# Fitting a nanobody to an NlpE-like protein

A phenylalanine stands on one of the strands of this site, in the company of other aromatic rings and several acidic side chains. It belongs to the target, an NlpE-like protein from Arenicella xantha.

Target sequence: MLFAGCTHHDAEVSVPSHWRYDTEEFSFGLQIIDEENCIAYAIHHERDGVGSDCKYQVKGNNYLVMGIKSDDSLHEPEYYKYIPEKQIFRYILEEGSETTMFELKEIEN

Starting nanobody: QVQLVETGGGLVQPGGSLRLSCTASGFGSSSPFMTWYRQAPGKQRELVAVIDLDGTNTNYTDSVRGRFTISRDNTKNMVYLQMNSLKPEDTAVYYCNVLGSSSWGQGTQVTVSS

Folding the sequences together gives this model.
Amino acid sequence: MLFAGCTHHDAEVSVPSHWRYDTEEFSFGLQIIDEENCIAYAIHHERDGVGSDCKYQVKGNNYLVMGIKSDDSLHEPEYYKYIPEKQIFRYILEEGSETTMFELKEIEN
Amino acid sequence: QVQLVETGGGLVQPGGSLRLSCTASGFGSSSPFMTWYRQAPGKQRELVAVIDLDGTNTNYTDSVRGRFTISRDNTKNMVYLQMNSLKPEDTAVYYCNVLGSSSWGQGTQVTVSS
């Protein structure tokens, strides 16, 4: 809730929510479905895309996203760091790294 | 479905170089983010490098930055990992993948040993 003269930043990610990085030709997205389930996808705007169901766990502001393999086992975690003051996820190659690959912004519907 | 084939691994001395190649099919010629991972014996698979669709944006883990270069040639549907100044710590099976995919190829073994 925002009031005149105040700024509020959500400390936690909304559930469900949809986060995306867009370029002219492609989009990469993360859909938070419920408290443990997600969908990660990559779509070229003029061609087919790919998506995987995933599981996730939250440790502080780190979202550990684990793709579900065809044998129902989990892939090793990939790291998304939530930055409440900017309302973004930063995709990070390894835990503790300062290097950001790209940033996902929340989109509506 | 995405199919991934990695090649170019081998045995090399410390300080040497190798160039890995990856063919990804199932998207046609326009693949989204492409990645390289590696898995050392007894360790979990770790992401090493990523490149976007047109090759403009790349990134690397700190342990390989300045030594490894990811590139792609969309006309050949190929992704590459140029590995220079190799160290014994780089010994691993290397895998490419499409970001967002849980399918994996066989990988290619890189061994750095004196």

That phenylalanine is target F28. Mutations are always in the binder, whose variable loops are CDR1, CDR2 and CDR3, and numbering runs sequentially along each chain, without an antibody scheme. All structures and binding outcomes here are computed, and none is measured.

## 1. What do V50L and S102T do?

The pair ranks lower than the start. Each mutation adds a carbon, one in CDR2 and one in CDR3. Neither design has a reliable position on the target, so contacts cannot explain the result.

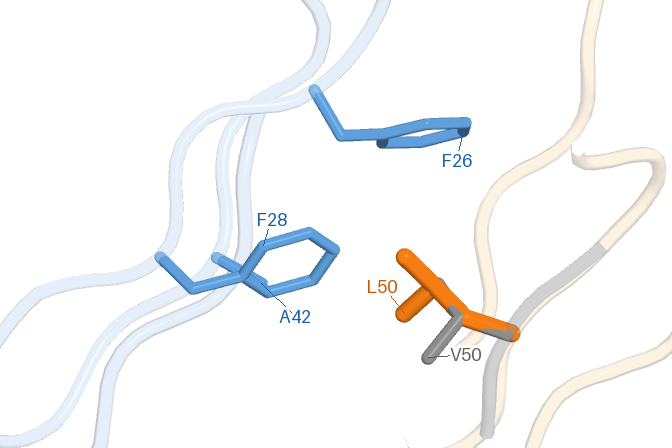
V50L near target F26, F28 and A42 (blue), with the old side chain gray, the new one orange and the old binder laid onto the new pose. These views use one predicted model apiece and draw its polar contacts as dashes; only those that persist from model to model count as bonds in the text.

## 2. How does V50L fare with S30Q and L99M?

Predicted affinity is lower, and the start remains the running best. Glutamine lengthens a polar CDR1 side chain, while methionine makes a greasy CDR3 position more flexible. The pose is too uncertain to say what they meet.

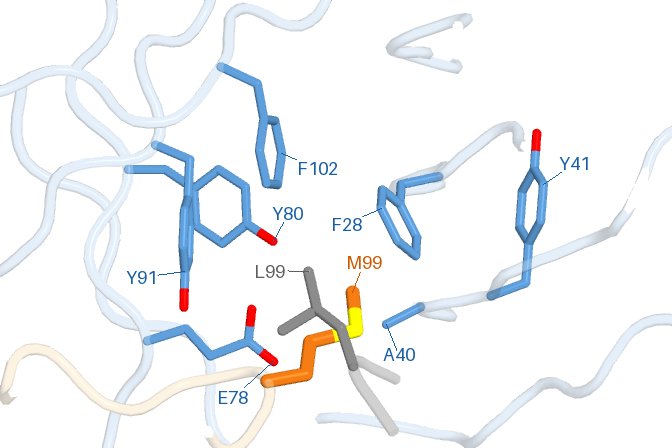
L99M with target residues including F28, E78, Y91 and F102.

## 3. What happens with F27I and N57M?

These mutations are predicted to weaken binding and are dropped. CDR1 loses an aromatic ring and CDR2 loses an amide capable of hydrogen bonding, though neither has an identifiable partner.

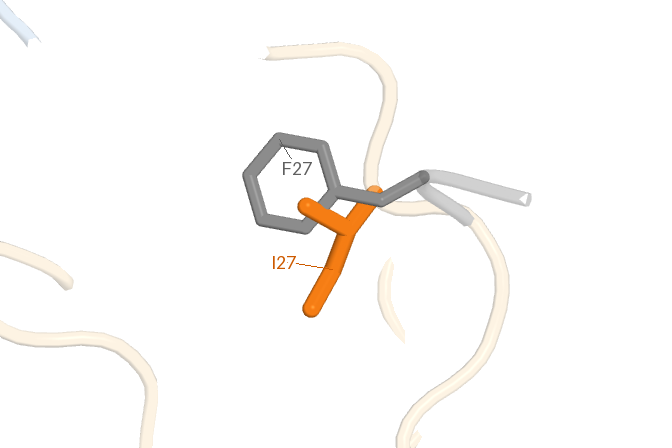
F27I, with the old binder laid onto the new pose and no target residue close enough to draw.

## 4. What is the effect of F33I and S102G?

They are expected to reduce affinity, so the start stays. A branched side chain replaces a CDR1 ring, and glycine allows the CDR3 backbone more freedom. Without a dependable pose, the cause is open.

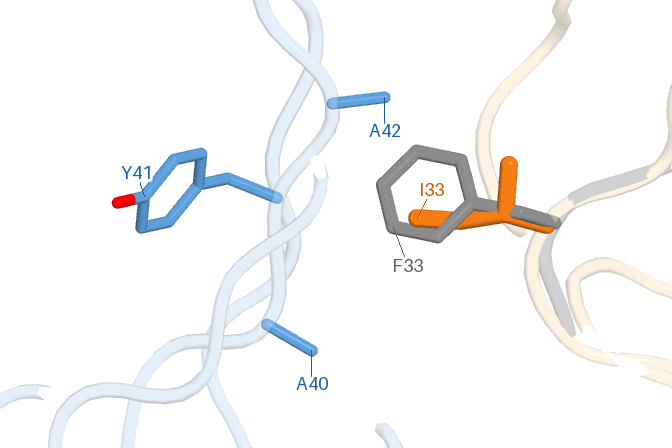
F33I beside target A40, Y41 and A42, with the old binder overlaid on the new pose.

## 5. How do L53M and N59Y compare with the running best?

This variant ranks lower and is set aside. Both mutations lie in CDR2, which gains a flexible sulfur-bearing chain and a bulky phenol. Their contacts remain uncertain.

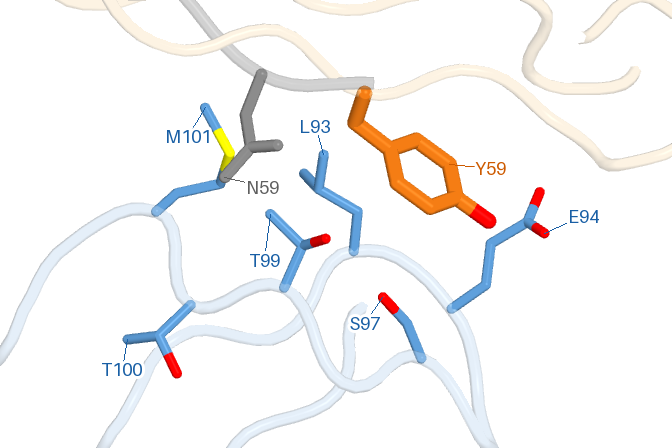
N59Y with target residues including L93, T99, T100 and M101.

## 6. What comes of P32D, L53P and L99V?

Predicted affinity is lower than for the start. CDR1 trades proline for an acid, CDR2 gains a proline, and a CDR3 side chain shortens. The loops may change shape, but no trustworthy pose shows how.

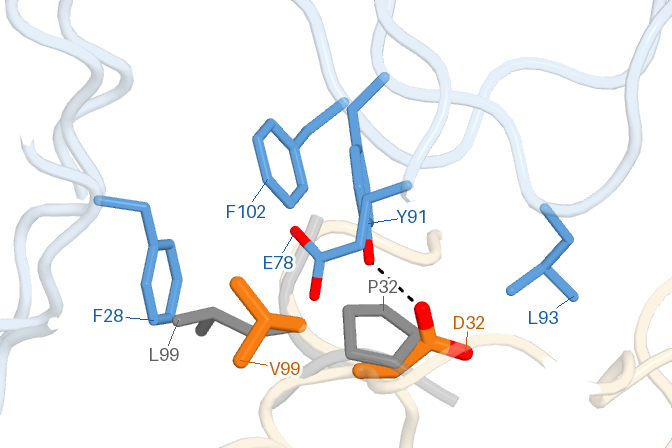
L99V and P32D near target F28, E78 and Y91, with the old binder overlaid on the new pose.

## 7. What about L53S with L99I?

Together they are predicted to weaken binding, leaving the start in place. Serine removes hydrophobic bulk from CDR2, while isoleucine shifts a branch point in CDR3. The binder's placement is again unresolved.

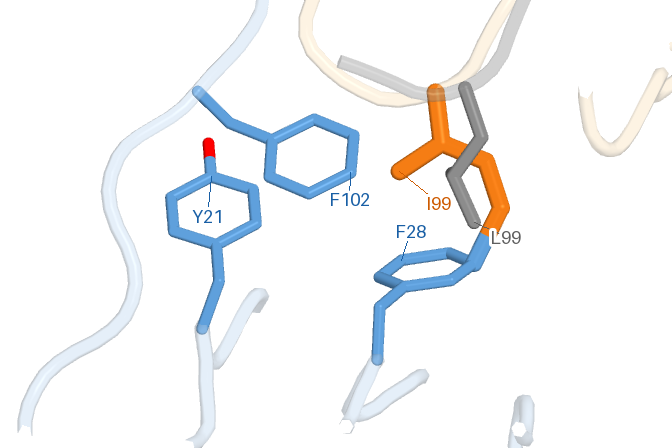
L99I near target Y21, F28 and F102, with the old binder overlaid on the new pose.

## 8. How does F33I fare with G100Y?

The combination ranks lower and is discarded. It removes a ring from CDR1 and adds one to CDR3 where there was no side chain. No reliable contacts account for the drop.

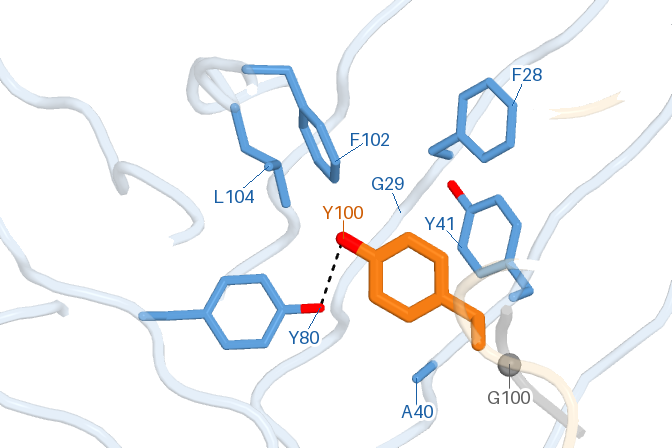
G100Y with target residues including F28, A40, Y41 and Y80.

## 9. What do F33I, L99K and G100R do?

The combination ranks higher and becomes the running best, now with a well-defined pose. In CDR1, I33 rests against target F28 and F102. In CDR3, K99 lies against target F28, E78 and Y91, hydrogen bonding to that tyrosine. Binder R100 contacts target F28 and A40, forms a salt bridge with E78, and hydrogen bonds to Y80 and the backbone of G29 and Y41.

Long basic side chains plausibly suit this patch because their carbon stems cover rings while their tips reach an acid and other acceptors. F33I also appears in the lower-ranked steps 4 and 8, so it does not guarantee a gain, and no mutation here is tested alone.

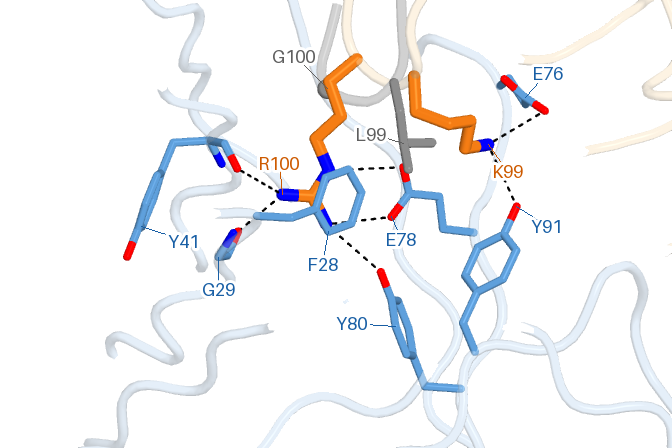
G100R and L99K with target residues including F28, E78, Y80 and Y91.

## 10. What follows from S30D and I33R?

Predicted affinity is far lower, and the step 9 design stays. The variant no longer settles into a reliable pose. Binder S30 only grazes target E25, F26 and H44 beforehand, and an aspartate there might be repelled by E25. Arginine at 33 brings a charge to where isoleucine meets target F28 and F102. Either CDR1 mutation could be responsible.

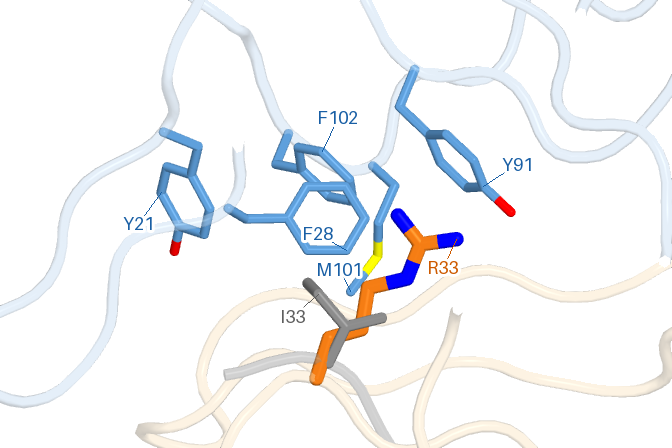
I33R near target Y21, F28 and F102, with the variant laid onto the earlier pose.

## 11. What is the result of I33L, T58A and R100G?

The variant ranks far lower and is dropped, its pose becoming uncertain. Glycine cannot supply the arginine's salt bridge to target E78 or its side-chain hydrogen bonds, which is the likeliest cause. However, leucine may also fit target F28 and F102 differently, and CDR2 loses a threonine that brushes target M101.

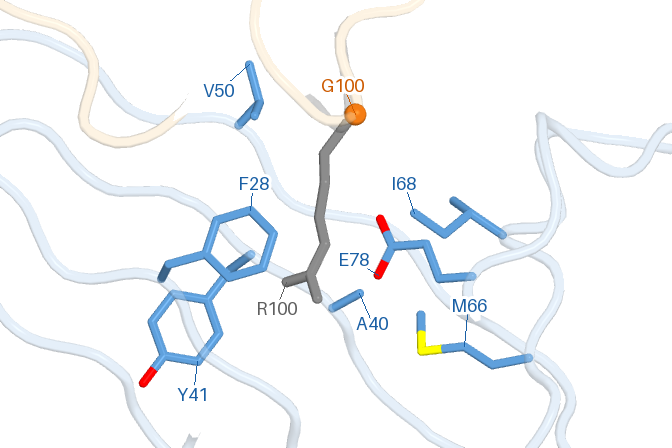
R100G near target F28, A40, Y41 and E78, with the variant laid onto the earlier pose.

## 12. How do I51L and S102K affect the design?

Predicted affinity is about the same, so neither is kept. Binder position 51 in CDR2 skims target M101 with either side chain. In CDR3, K102 reaches target S52, whereas serine has no steady partner. Binder R100 gains contact with target A42 while binder F27 loses target D48, and these shifts may cancel.

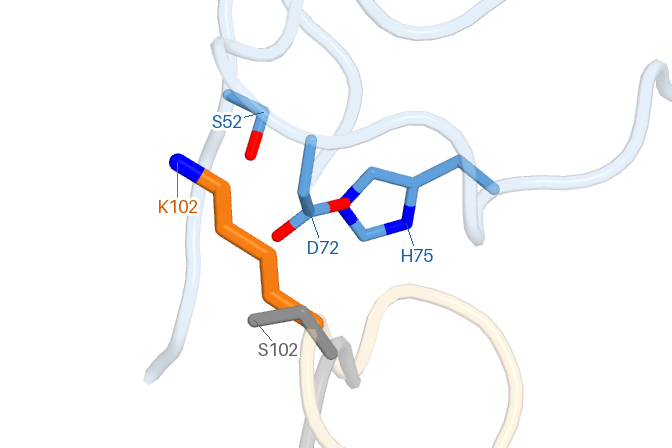
S102K with target S52, D72 and H75.

## 13. What happens with P32S and L53V?

They are predicted to strengthen binding greatly, and both join the running best. Binder position 32 keeps its contact with target F26, while position 53 moves from target E25 to F26, a more natural neighbour for a hydrophobic side chain.

Elsewhere in CDR1, the backbone of G28 and both the backbone and side chain of S30 gain hydrogen bonds to target D48. Binder F27 gives up target A42, G49 and V50. Removing proline may let the loop settle around the aspartate, although valine's share cannot be separated.

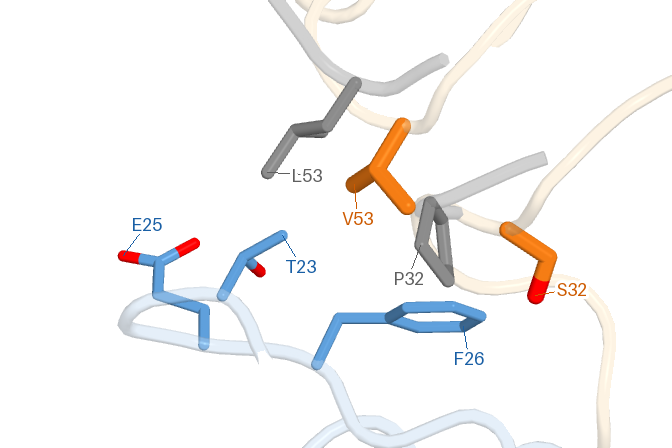
L53V and P32S with target T23, E25 and F26.

## 14. What do F27Y and S101V bring?

The pair is expected to reduce affinity and is not carried forward. In CDR1, tyrosine leans on target D48 as phenylalanine does. In CDR3, valine turns a glancing contact with target V50 into a firmer one. Meanwhile, binder I33 loses target Y21 and framework T61 loses target E94, suggesting that the local gain disturbs the wider fit.

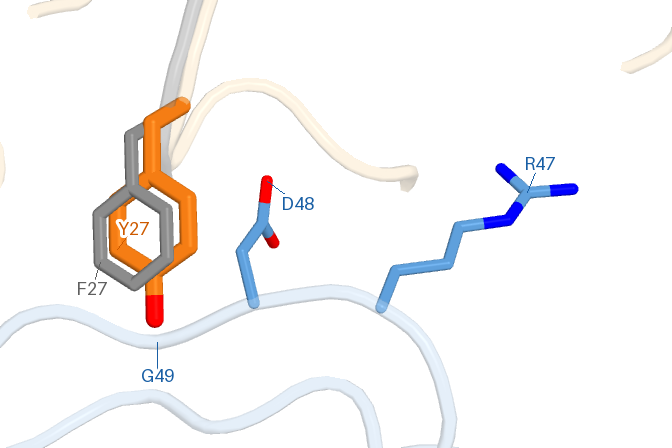
F27Y with target R47, D48 and G49.

## 15. What do F27W and T58A bring?

This pair is expected to enhance affinity and enters the running best. Tryptophan keeps the CDR1 contact with target D48, and alanine, like threonine, hardly reaches target M101. Binder D52 loses its contact with M101, and framework D62 comes near the like-charged target E94. A broader ring might offer more surface, but the contacts do not explain the gain.

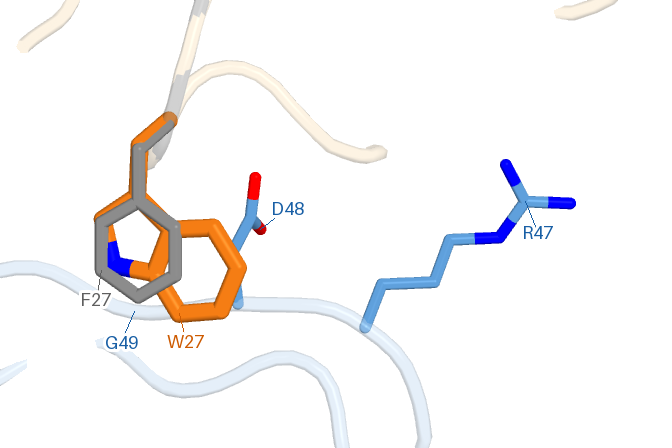
F27W with target R47, D48 and G49.

## 16. How do S30E and V53L fare?

Predicted affinity is far lower, so the running best is unchanged. Binder E30 forms a salt bridge with target R47, but gives up serine's hydrogen bonds to target D48 and places a negative charge beside it. Binder L53 retains target F26 and adds H44.

Binder W27 gains a hydrogen bond to the backbone of target G49, and binder S31 meets D48 and G49. Against this, binder I33 loses target Y21 and binder K99 no longer rests on target Y91. Disruption around D48 probably outweighs the new contacts, though restoring leucine may contribute.

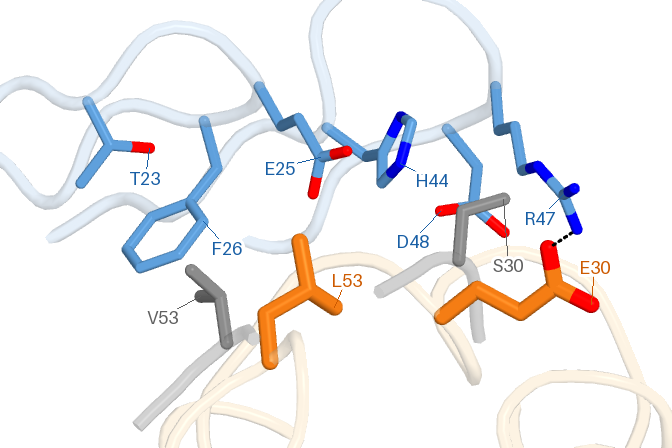
S30E and V53L with target residues including F26, H44, R47 and D48.

## Which design ranks highest overall?

The step 15 design does, ranking far above the start with a confidently predicted interface. It carries F27W, P32S, F33I, L53V, T58A, L99K and G100R.

Final nanobody: QVQLVETGGGLVQPGGSLRLSCTASGWGSSSSIMTWYRQAPGKQRELVAVIDVDGTNANYTDSVRGRFTISRDNTKNMVYLQMNSLKPEDTAVYYCNVKRSSSWGQGTQVTVSS

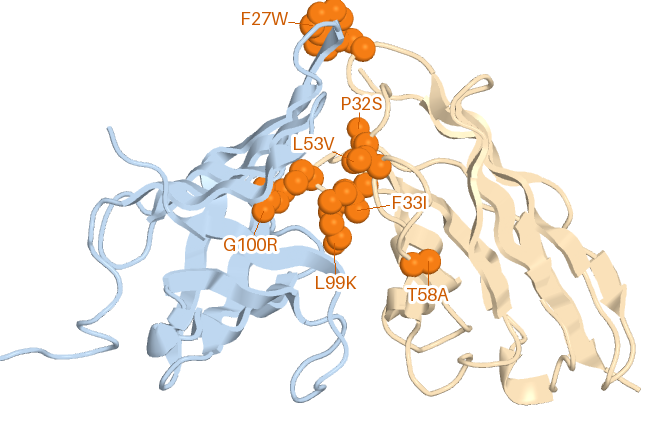
The final complex, with the target pale blue, the binder pale orange and side chains that differ from the start as orange spheres.

## What does this target want from a binder?

The predictions favor long basic side chains at binder positions 99 and 100, where they cover target F28 and form salt bridges with E78. They also favor compact hydrophobic residues against the target's rings: I33 on Y21, F26, F28 and F102, and V53 on F26. Binder V50, N57 and N59 extend the interface over target L93 and M101, with the asparagines hydrogen bonding to the target backbone.

Around target D48, the favored CDR1 has tryptophan at 27, serines at 30 and 32, and backbone hydrogen bonds from positions 28 to 30.

The predictions argue against an acid at binder position 30, arginine at 33 and loss of the arginine at 100. Because the mutations come in groups, each of these single-position preferences is an inference.